# Reading the interface between a minibinder and a YopX family protein

The target is a YopX family protein from Paenibacillus.

Target sequence: MIDIKFRGKRLDNGEWVFGDIWQHNGRVDIVDHRAQSHPVDHETVGQYVNYYGLEFYDGDIMLIACDCDSGYGCTHNDGIYTVVWNKETAGYALKSQSNGRLYPLDEYGEENMHVAGNIHDNPELLQPQGENKLG

Starting minibinder: QHYKAKGFSAKLVKIVDPSGKLVHYRLTINYQGRIIIIFLLPRGNLFVKQKSSASTLARLLKKLGMDVTEDNGILTLKAPDDKGRQRRYRYRDQ

Modelled complex:
Amino acid sequence: MIDIKFRGKRLDNGEWVFGDIWQHNGRVDIVDHRAQSHPVDHETVGQYVNYYGLEFYDGDIMLIACDCDSGYGCTHNDGIYTVVWNKETAGYALKSQSNGRLYPLDEYGEENMHVAGNIHDNPELLQPQGENKLG
Amino acid sequence: QHYKAKGFSAKLVKIVDPSGKLVHYRLTINYQGRIIIIFLLPRGNLFVKQKSSASTLARLLKKLGMDVTEDNGILTLKAPDDKGRQRRYRYRDQ
Repeated sequence: MIDIKFRGKRLDNGEWVFGDIWQHNGRVDIVDHRAQSHPVDHETVGQYVNYYGLEFYDGDIMLIACDCDSGYGCTHNDGIYTVVWNKETAGYALKSQSNGRLYPLDEYGEENMHVAGNIHDNPELLQPQGENKLG
Repeated sequence: QHYKAKGFSAKLVKIVDPSGKLVHYRLTINYQGRIIIIFLLPRGNLFVKQKSSASTLARLLKKLGMDVTEDNGILTLKAPDDKGRQRRYRYRDQ
């Protein structure tokens, strides 16, 4: 059975809330496990995904890091990606931070995938090399 | 956990997702105004956002007081795992 749930940042305090999505009257709410409705920032809404036991959300930052020292049969592209919906394939994909291309999840072993944060809380992870030139 | 040395500092933070399931460590180093981010991954490898040689990184981590050695382009760092136990993490020359 597919788990259907969402997250969003509450407008009143900026904290994450998880549950059912309710779109009504030009706003978005997340209804939690206690059936309390919380208005959320629609820009922060993301769907839950379970990929072979790896749990993440749309908008998560995914780190691909292979601990493979063999070139034979290893094609990993280590790096930083974001989880996005690919409407061309009707599925979630990884968008490369370095080149902006979309890669399907099945190009990576789930054992090399690590959720490192999300685009809403951790924009610093998506900055190019030399990110400290502004700070 | 915080580490401090002349001209730079670092913070080792346990990263847990809002559901409490994702656990790894992120080491954020402020080196002379530059931010270096290192992920201590569950499989025992390190991912360094800003690429560096193992010897350069080892010198930096040693100055911070961390338990690190480097030999032949392989850095070994002793740091906590997801259950707080000391383990070895490896980083190869990039």

All structures and binding outcomes here are computer predictions, not measurements.

## The central strands and neighbouring loops

Step 1 changes the binder's F to P at position 39 and L to Y at position 41, and scores below the starting design. Originally, F39 rests against the target's L63 and A116, and L41 against its L63 and H114. The variant cannot be placed reliably. Proline tends to disrupt strands and tyrosine may crowd this patch, so either edit could be responsible.

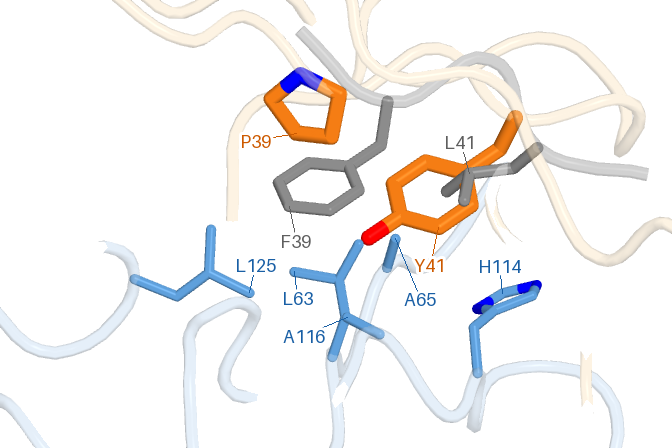
F to P at position 39 and L to Y at position 41, overlaid on the earlier pose, with old side chains gray, new ones orange and target residues, including L63, H114 and A116, blue. These views use one predicted model apiece and draw its polar contacts as dashes; the text goes by what most predictions agree on, which may be fewer bonds.

Step 2, S to I at position 52, is predicted to be advantageous and becomes the current lead. Neither side chain at this loop position touches the target consistently, so direct contacts do not explain the gain. Elsewhere, the binder's P18, S19 and V23 pick up the target's Y48, E55 and H114, respectively. The binder's R26 loses its salt bridge to target E124, while its N45 and K49 leave target D67 and I80.

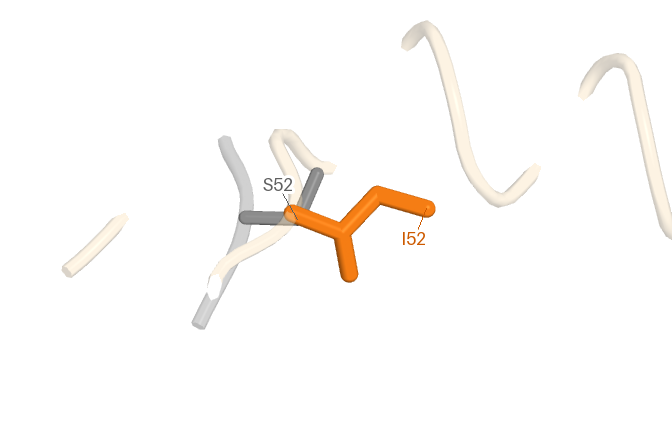
S to I at position 52, with no target residue near enough to draw.

Step 3 combines S to L at position 19, I to L at position 37 and R to N at position 43. Predicted binding is sharply reduced. In the current lead, S19 and R43 hydrogen-bond to the target's E55 and N112, and I37 leans on its L125. No dependable complex emerges for the variant. Leucine cannot replace serine's hydroxyl and asparagine lacks arginine's reach, but the effects cannot be separated.

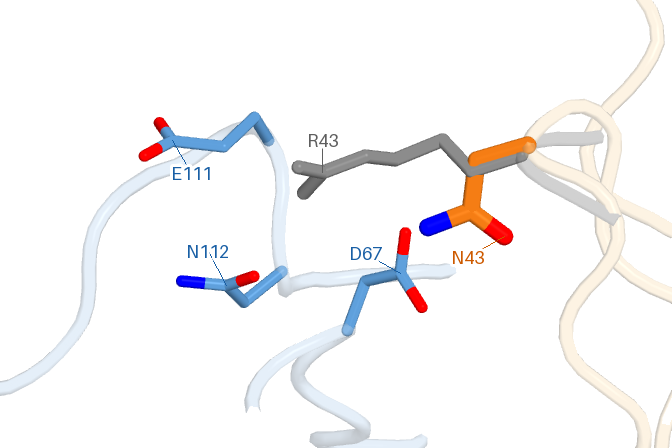
R to N at position 43, overlaid on the earlier pose beside target D67, E111 and N112.

In step 4, F to V at position 47 scores far below the current lead. The binder's F47 spreads across the target's L63, A65, D78 and G79, whereas with valine the binder's placement becomes uncertain. Alanine and glycine leave room for a broad ring to lie close to the backbone, and valine is probably too small to cover that surface.

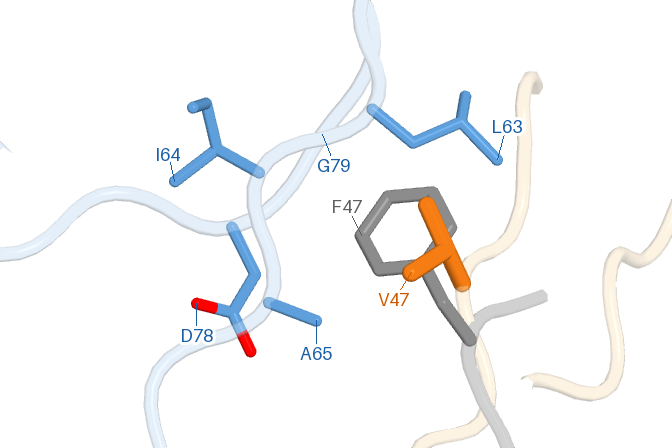
F to V at position 47, facing target L63, A65, D78 and G79.

Step 5, R to E at position 43, is predicted to destabilize the complex severely. The binder's R43 hydrogen-bonds to target N112, and the glutamate variant finds no convincing fit. The target's acidic D67 and E111 lie nearby, so reversing the charge plausibly turns attraction into repulsion.

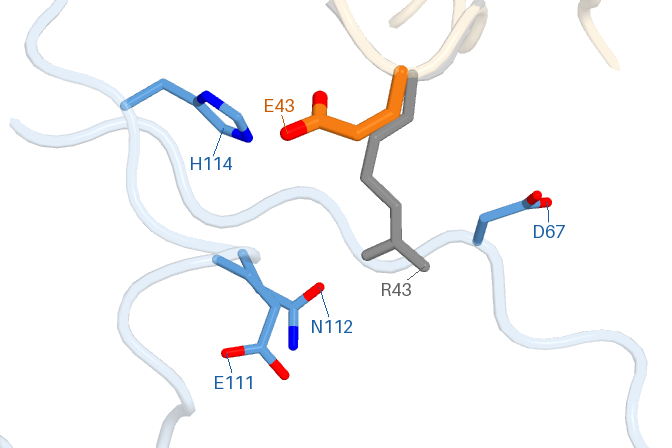
R to E at position 43, near target D67, E111, N112 and H114.

Step 6 makes three edits, D to S at position 17, F to D at position 39 and K to R at position 49, which together are predicted to be very damaging. In the current lead, D17 sits near the like-charged target E55, and F39 covers target L63, A116 and L125. The binder's K49 also meets L125 and hydrogen-bonds to the target backbone at Q127. The new contacts cannot be trusted, but an aspartate in a hydrophobic patch is the likeliest culprit, since burying a charge strips away its water.

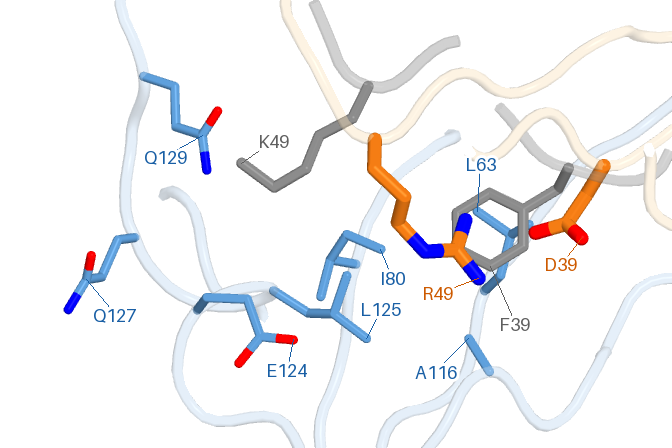
K to R at position 49 and F to D at position 39, with target L63, A116, L125 and Q127.

With step 7, N to S at position 45, predicted binding is reduced. The binder's N45 grazes the target loop at A65, C66 and D67, while serine only brushes D67. The binder's F47 also loses target D78, and its P18 loses target F56. A shorter side chain may give this edge of the interface less support.

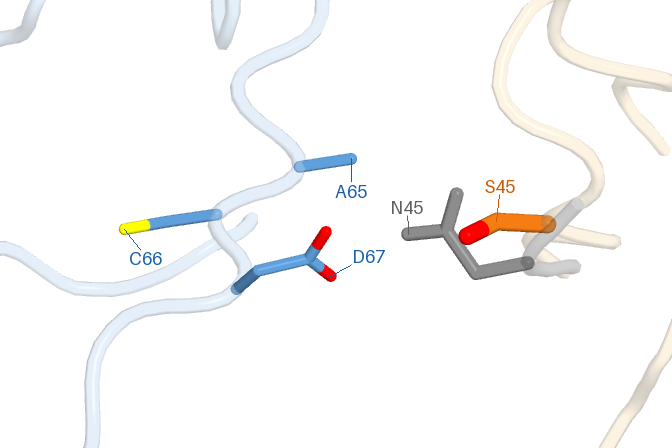
N to S at position 45, beside target A65, C66 and D67.

Step 8 puts in V to Y at position 48 and scores far below the current lead. The binder's V48 has no lasting contact with the target, yet the variant has no reliable position on it. The contacts offer no explanation, though a bulky ring might disturb the strand that presents the binder's F47.

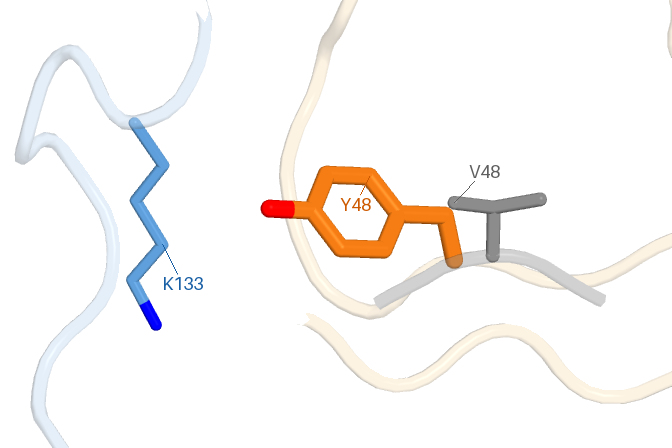
V to Y at position 48, with target K133.

## The hydrophobic patch and its polar rim

Step 9 brings together R to L at position 26, Q to F at position 32 and R to K at position 43. The set is predicted to destabilize the complex greatly. In the current lead, R26 hydrogen-bonds to the target backbone at A116, R43 bonds to target N112, and Q32 has no regular partner. The variant's arrangement is unresolved. Leucine's side chain cannot donate a hydrogen bond, and lysine keeps arginine's charge without its geometry, so both edits may contribute.

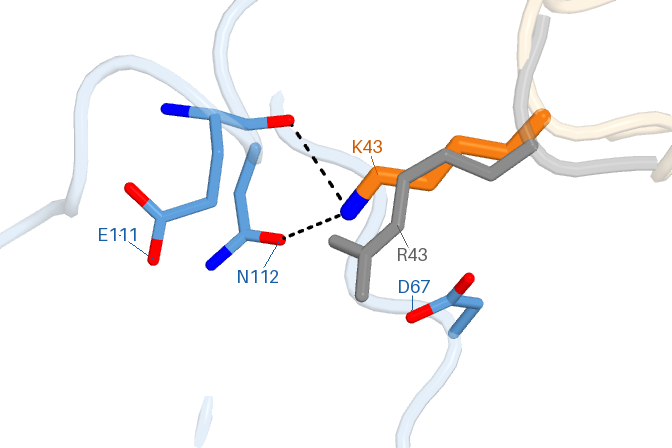
R to K at position 43, near target D67, E111 and N112.

Step 10, L to H at position 41, leaves predicted binding much reduced. The binder's L41 nestles against the target's L63 and H114, and histidine yields no credible complex. This single edit suggests that the site needs a nonpolar, aliphatic shape that a flat, polar ring cannot supply.

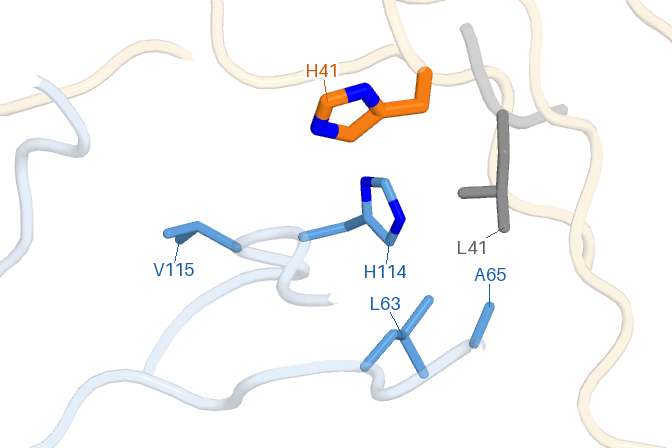
L to H at position 41, with target L63, A65, H114 and V115.

Step 11 pairs D to G at position 17 with L to A at position 41, and is predicted to be highly damaging. Removing the binder's D17 should ease repulsion from target E55, but alanine has little of leucine's reach toward target L63 and H114. No clear binding arrangement remains. Lost packing would fit the sensitivity of position 41, although glycine may also loosen the loop.

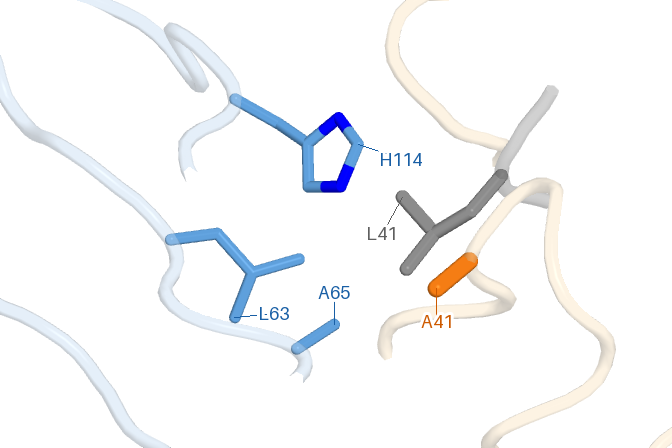
L to A at position 41, facing target L63, A65 and H114.

In step 12, Q to F at position 32 with F to E at position 39 scores far below the current lead. The binder's Q32 makes no sustained contact, while F39 lies on the target's L63, A116 and L125. The variant cannot be docked with confidence. As in step 6, an acid facing nonpolar residues is the natural suspect, though it again comes with another edit.

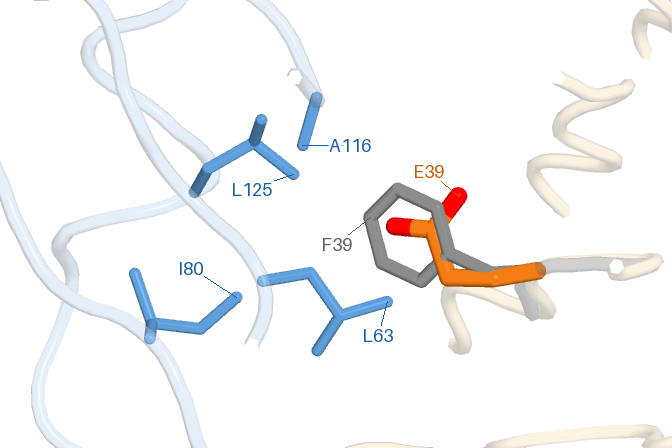
F to E at position 39, overlaid on the earlier pose among target L63, I80, A116 and L125.

Step 13 changes S to R at position 19, F to W at position 39 and L to N at position 41. Predicted binding is greatly reduced. The edits replace the binder's hydrogen-bond partner for target E55 and two residues that share target L63, leaving the fit uncertain. Tryptophan may be too large and asparagine too polar, but this step cannot show whether tryptophan alone would be tolerated.

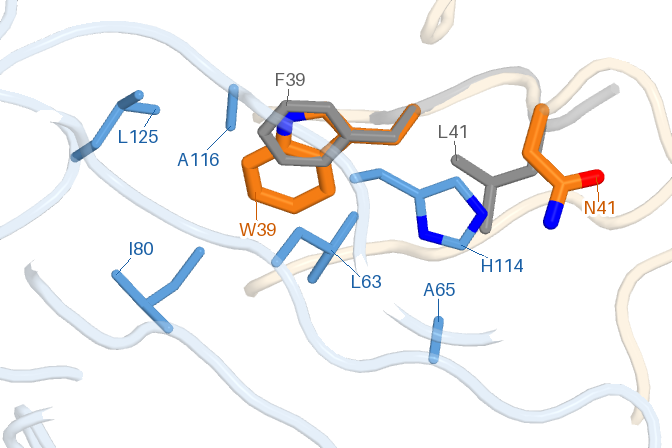
F to W at position 39 and L to N at position 41, overlaid on the earlier pose with target L63, H114, A116 and L125.

Step 14 carries D to N at position 17, R to F at position 26 and R to I at position 34, and scores below the current lead. N17 removes the like charge near target E55, and I34 keeps the contact with target L134. F26 exchanges the hydrogen bond to the target's A116 backbone for packing against its L125. Elsewhere, the binder's I15 gains target A116, and its F39 and K49 gain I80, while its V23 loses H114 and K49 loses L125. The added nonpolar contacts apparently do not repay these losses.

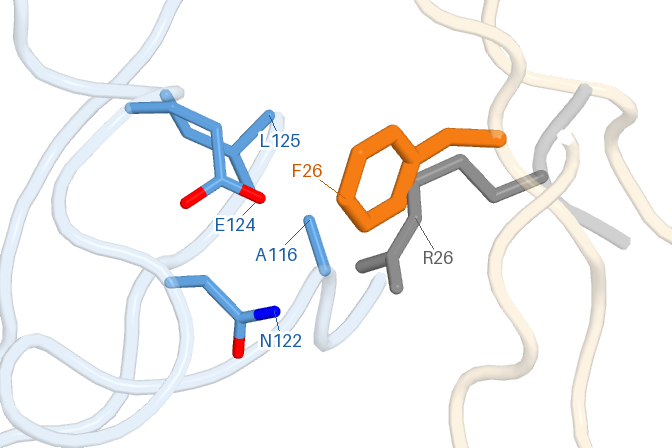
R to F at position 26, beside target A116, N122, E124 and L125.

Step 15, R to Q at position 26 alone, is predicted to be severely damaging. The binder's R26 reaches the target backbone at A116, but the glutamine variant has no trustworthy placement. Polarity alone seems insufficient. Arginine's length and charge may both matter, and the ring in step 14 may have partly compensated through packing.

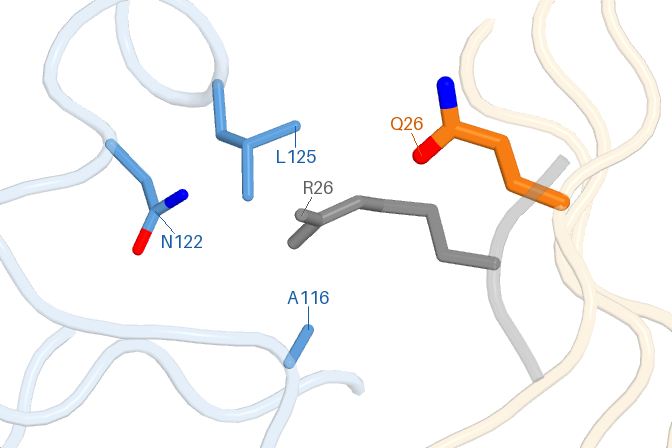
R to Q at position 26, near target A116, N122 and L125.

## The flanks of the interface

Step 16 joins N to K at position 45 with F to W at position 47. The pair is predicted to stabilize the complex, and the variant becomes the current lead, retaining I52. Where N45 only skimmed the target, K45 hydrogen-bonds to its C66 backbone and forms a salt bridge with its D78. W47 keeps target L63 and G79 and extends to I80, and the binder's R43 gains a salt bridge to target D67. Both the larger ring and the charge pairing could help, and neither is tested alone.

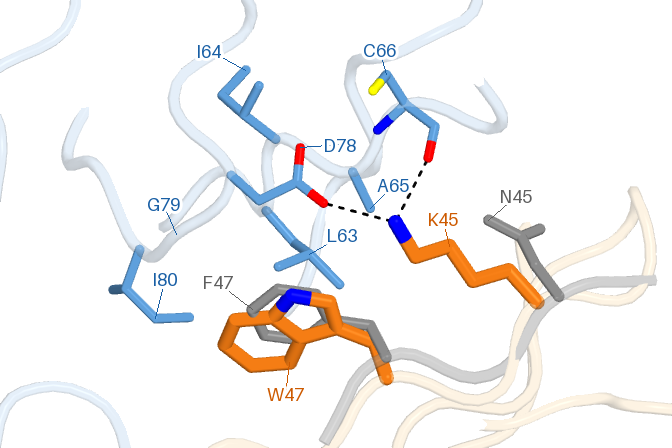
F to W at position 47 and N to K at position 45, with target L63, C66, D78, G79 and I80.

Step 17 introduces P to Y at position 18, L to R at position 22 and K to L at position 45. Predicted binding is greatly improved, and all three pass into the current lead. Like proline, Y18 lies against the target's E55, F56 and Y57, but it trades contact with target Y48 for a hydrogen bond to target R7. L22 had no consistent partner, whereas R22 rests on target L54 and engages target E110 through a salt bridge and a backbone hydrogen bond.

L45 gives up lysine's polar bonds and settles against target A65. The binder's D17 no longer sits close to target E55, its S19 loses the bond to that residue, and its V23 leaves target H114. The new loop contacts plausibly drive the gain, but each edit's share is unknown.

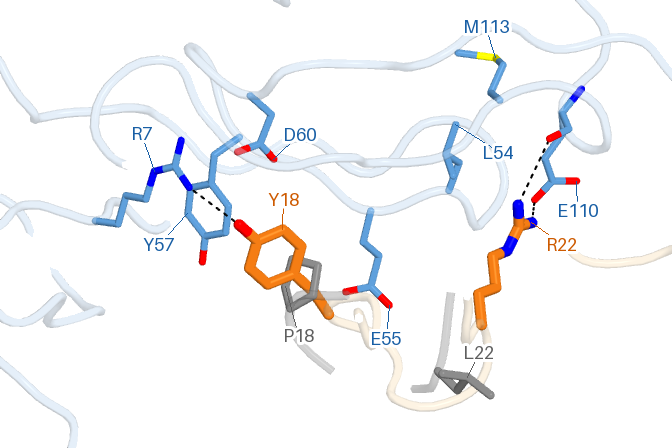
P to Y at position 18 and L to R at position 22, with target R7, L54, E55, Y57 and E110.

Step 18, Y to S at position 18 with W to F at position 47, scores below the current lead. Serine loses the bond to target R7 and only skims the target's Y48, E55, F56 and Y57. F47 keeps target L63 and G79 and adds D78, but gives up A65 and I80. The binder's S19, H24 and R34 gain contacts with target E55, H114 and L134, apparently too little to offset the smaller side chains. Either edit could account for the drop.

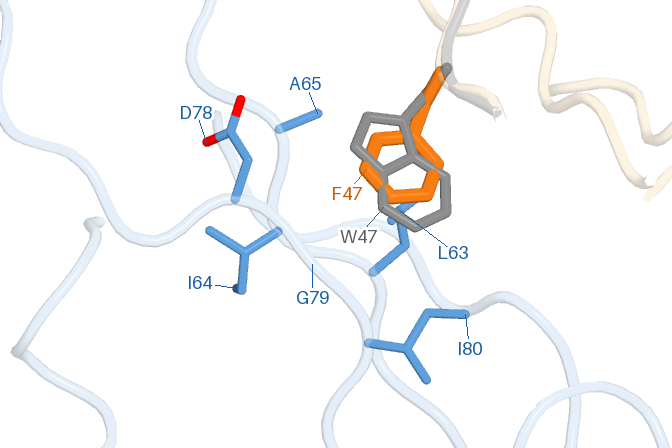
W to F at position 47, against target L63, A65, D78, G79 and I80.

## The interface as a whole

The design from step 17 ranks highest, scoring far above the start with a confidently predicted interface. It carries Y18, R22, L45, W47 and I52.

Final sequence: QHYKAKGFSAKLVKIVDYSGKRVHYRLTINYQGRIIIIFLLPRGLLWVKQKISASTLARLLKKLGMDVTEDNGILTLKAPDDKGRQRRYRYRDQ

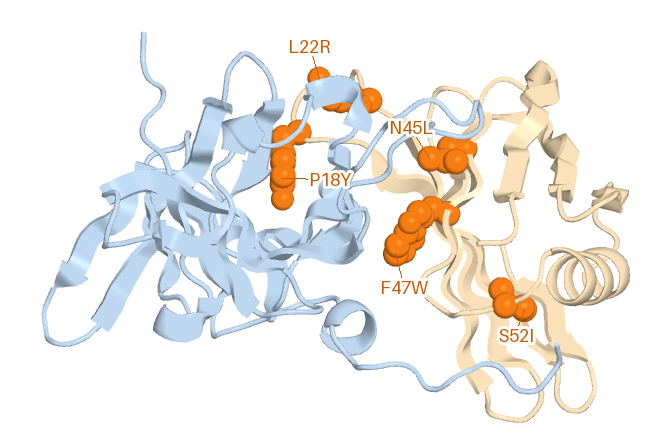
The whole final complex, with the target pale blue, the binder pale orange and side chains that differ from the start as orange spheres.

The predictions favor a hydrophobic centre on the binder's strands. F39 and L41 cover the target's L63, H114, A116 and L125, supported by the binder's I37 and P42. Position 47 suits a broad aromatic ring over target L63, A65, G79 and I80. Position 45 appears to need enough length to reach the target loop, as lysine and leucine do.

Around that centre, the predictions favor side chains that combine reach with hydrogen bonding: Y18 toward target R7, R22 toward target E110, and H24, R26 and K49 toward the target backbone at V115, A116 and Q127. The binder's R90 pairs with target D69. Its R43 and I52 are also worth keeping on the evidence of single edits, although neither holds a steady contact in the final model.

The clearest things to avoid, again from single edits, are valine at 47, serine at 45, histidine at 41, glutamine at 26, glutamate at 43 and tyrosine at 48. Less directly, the predictions for combined edits argue against proline or an acid at 39, and against small, polar or bulky replacements for the binder's L41.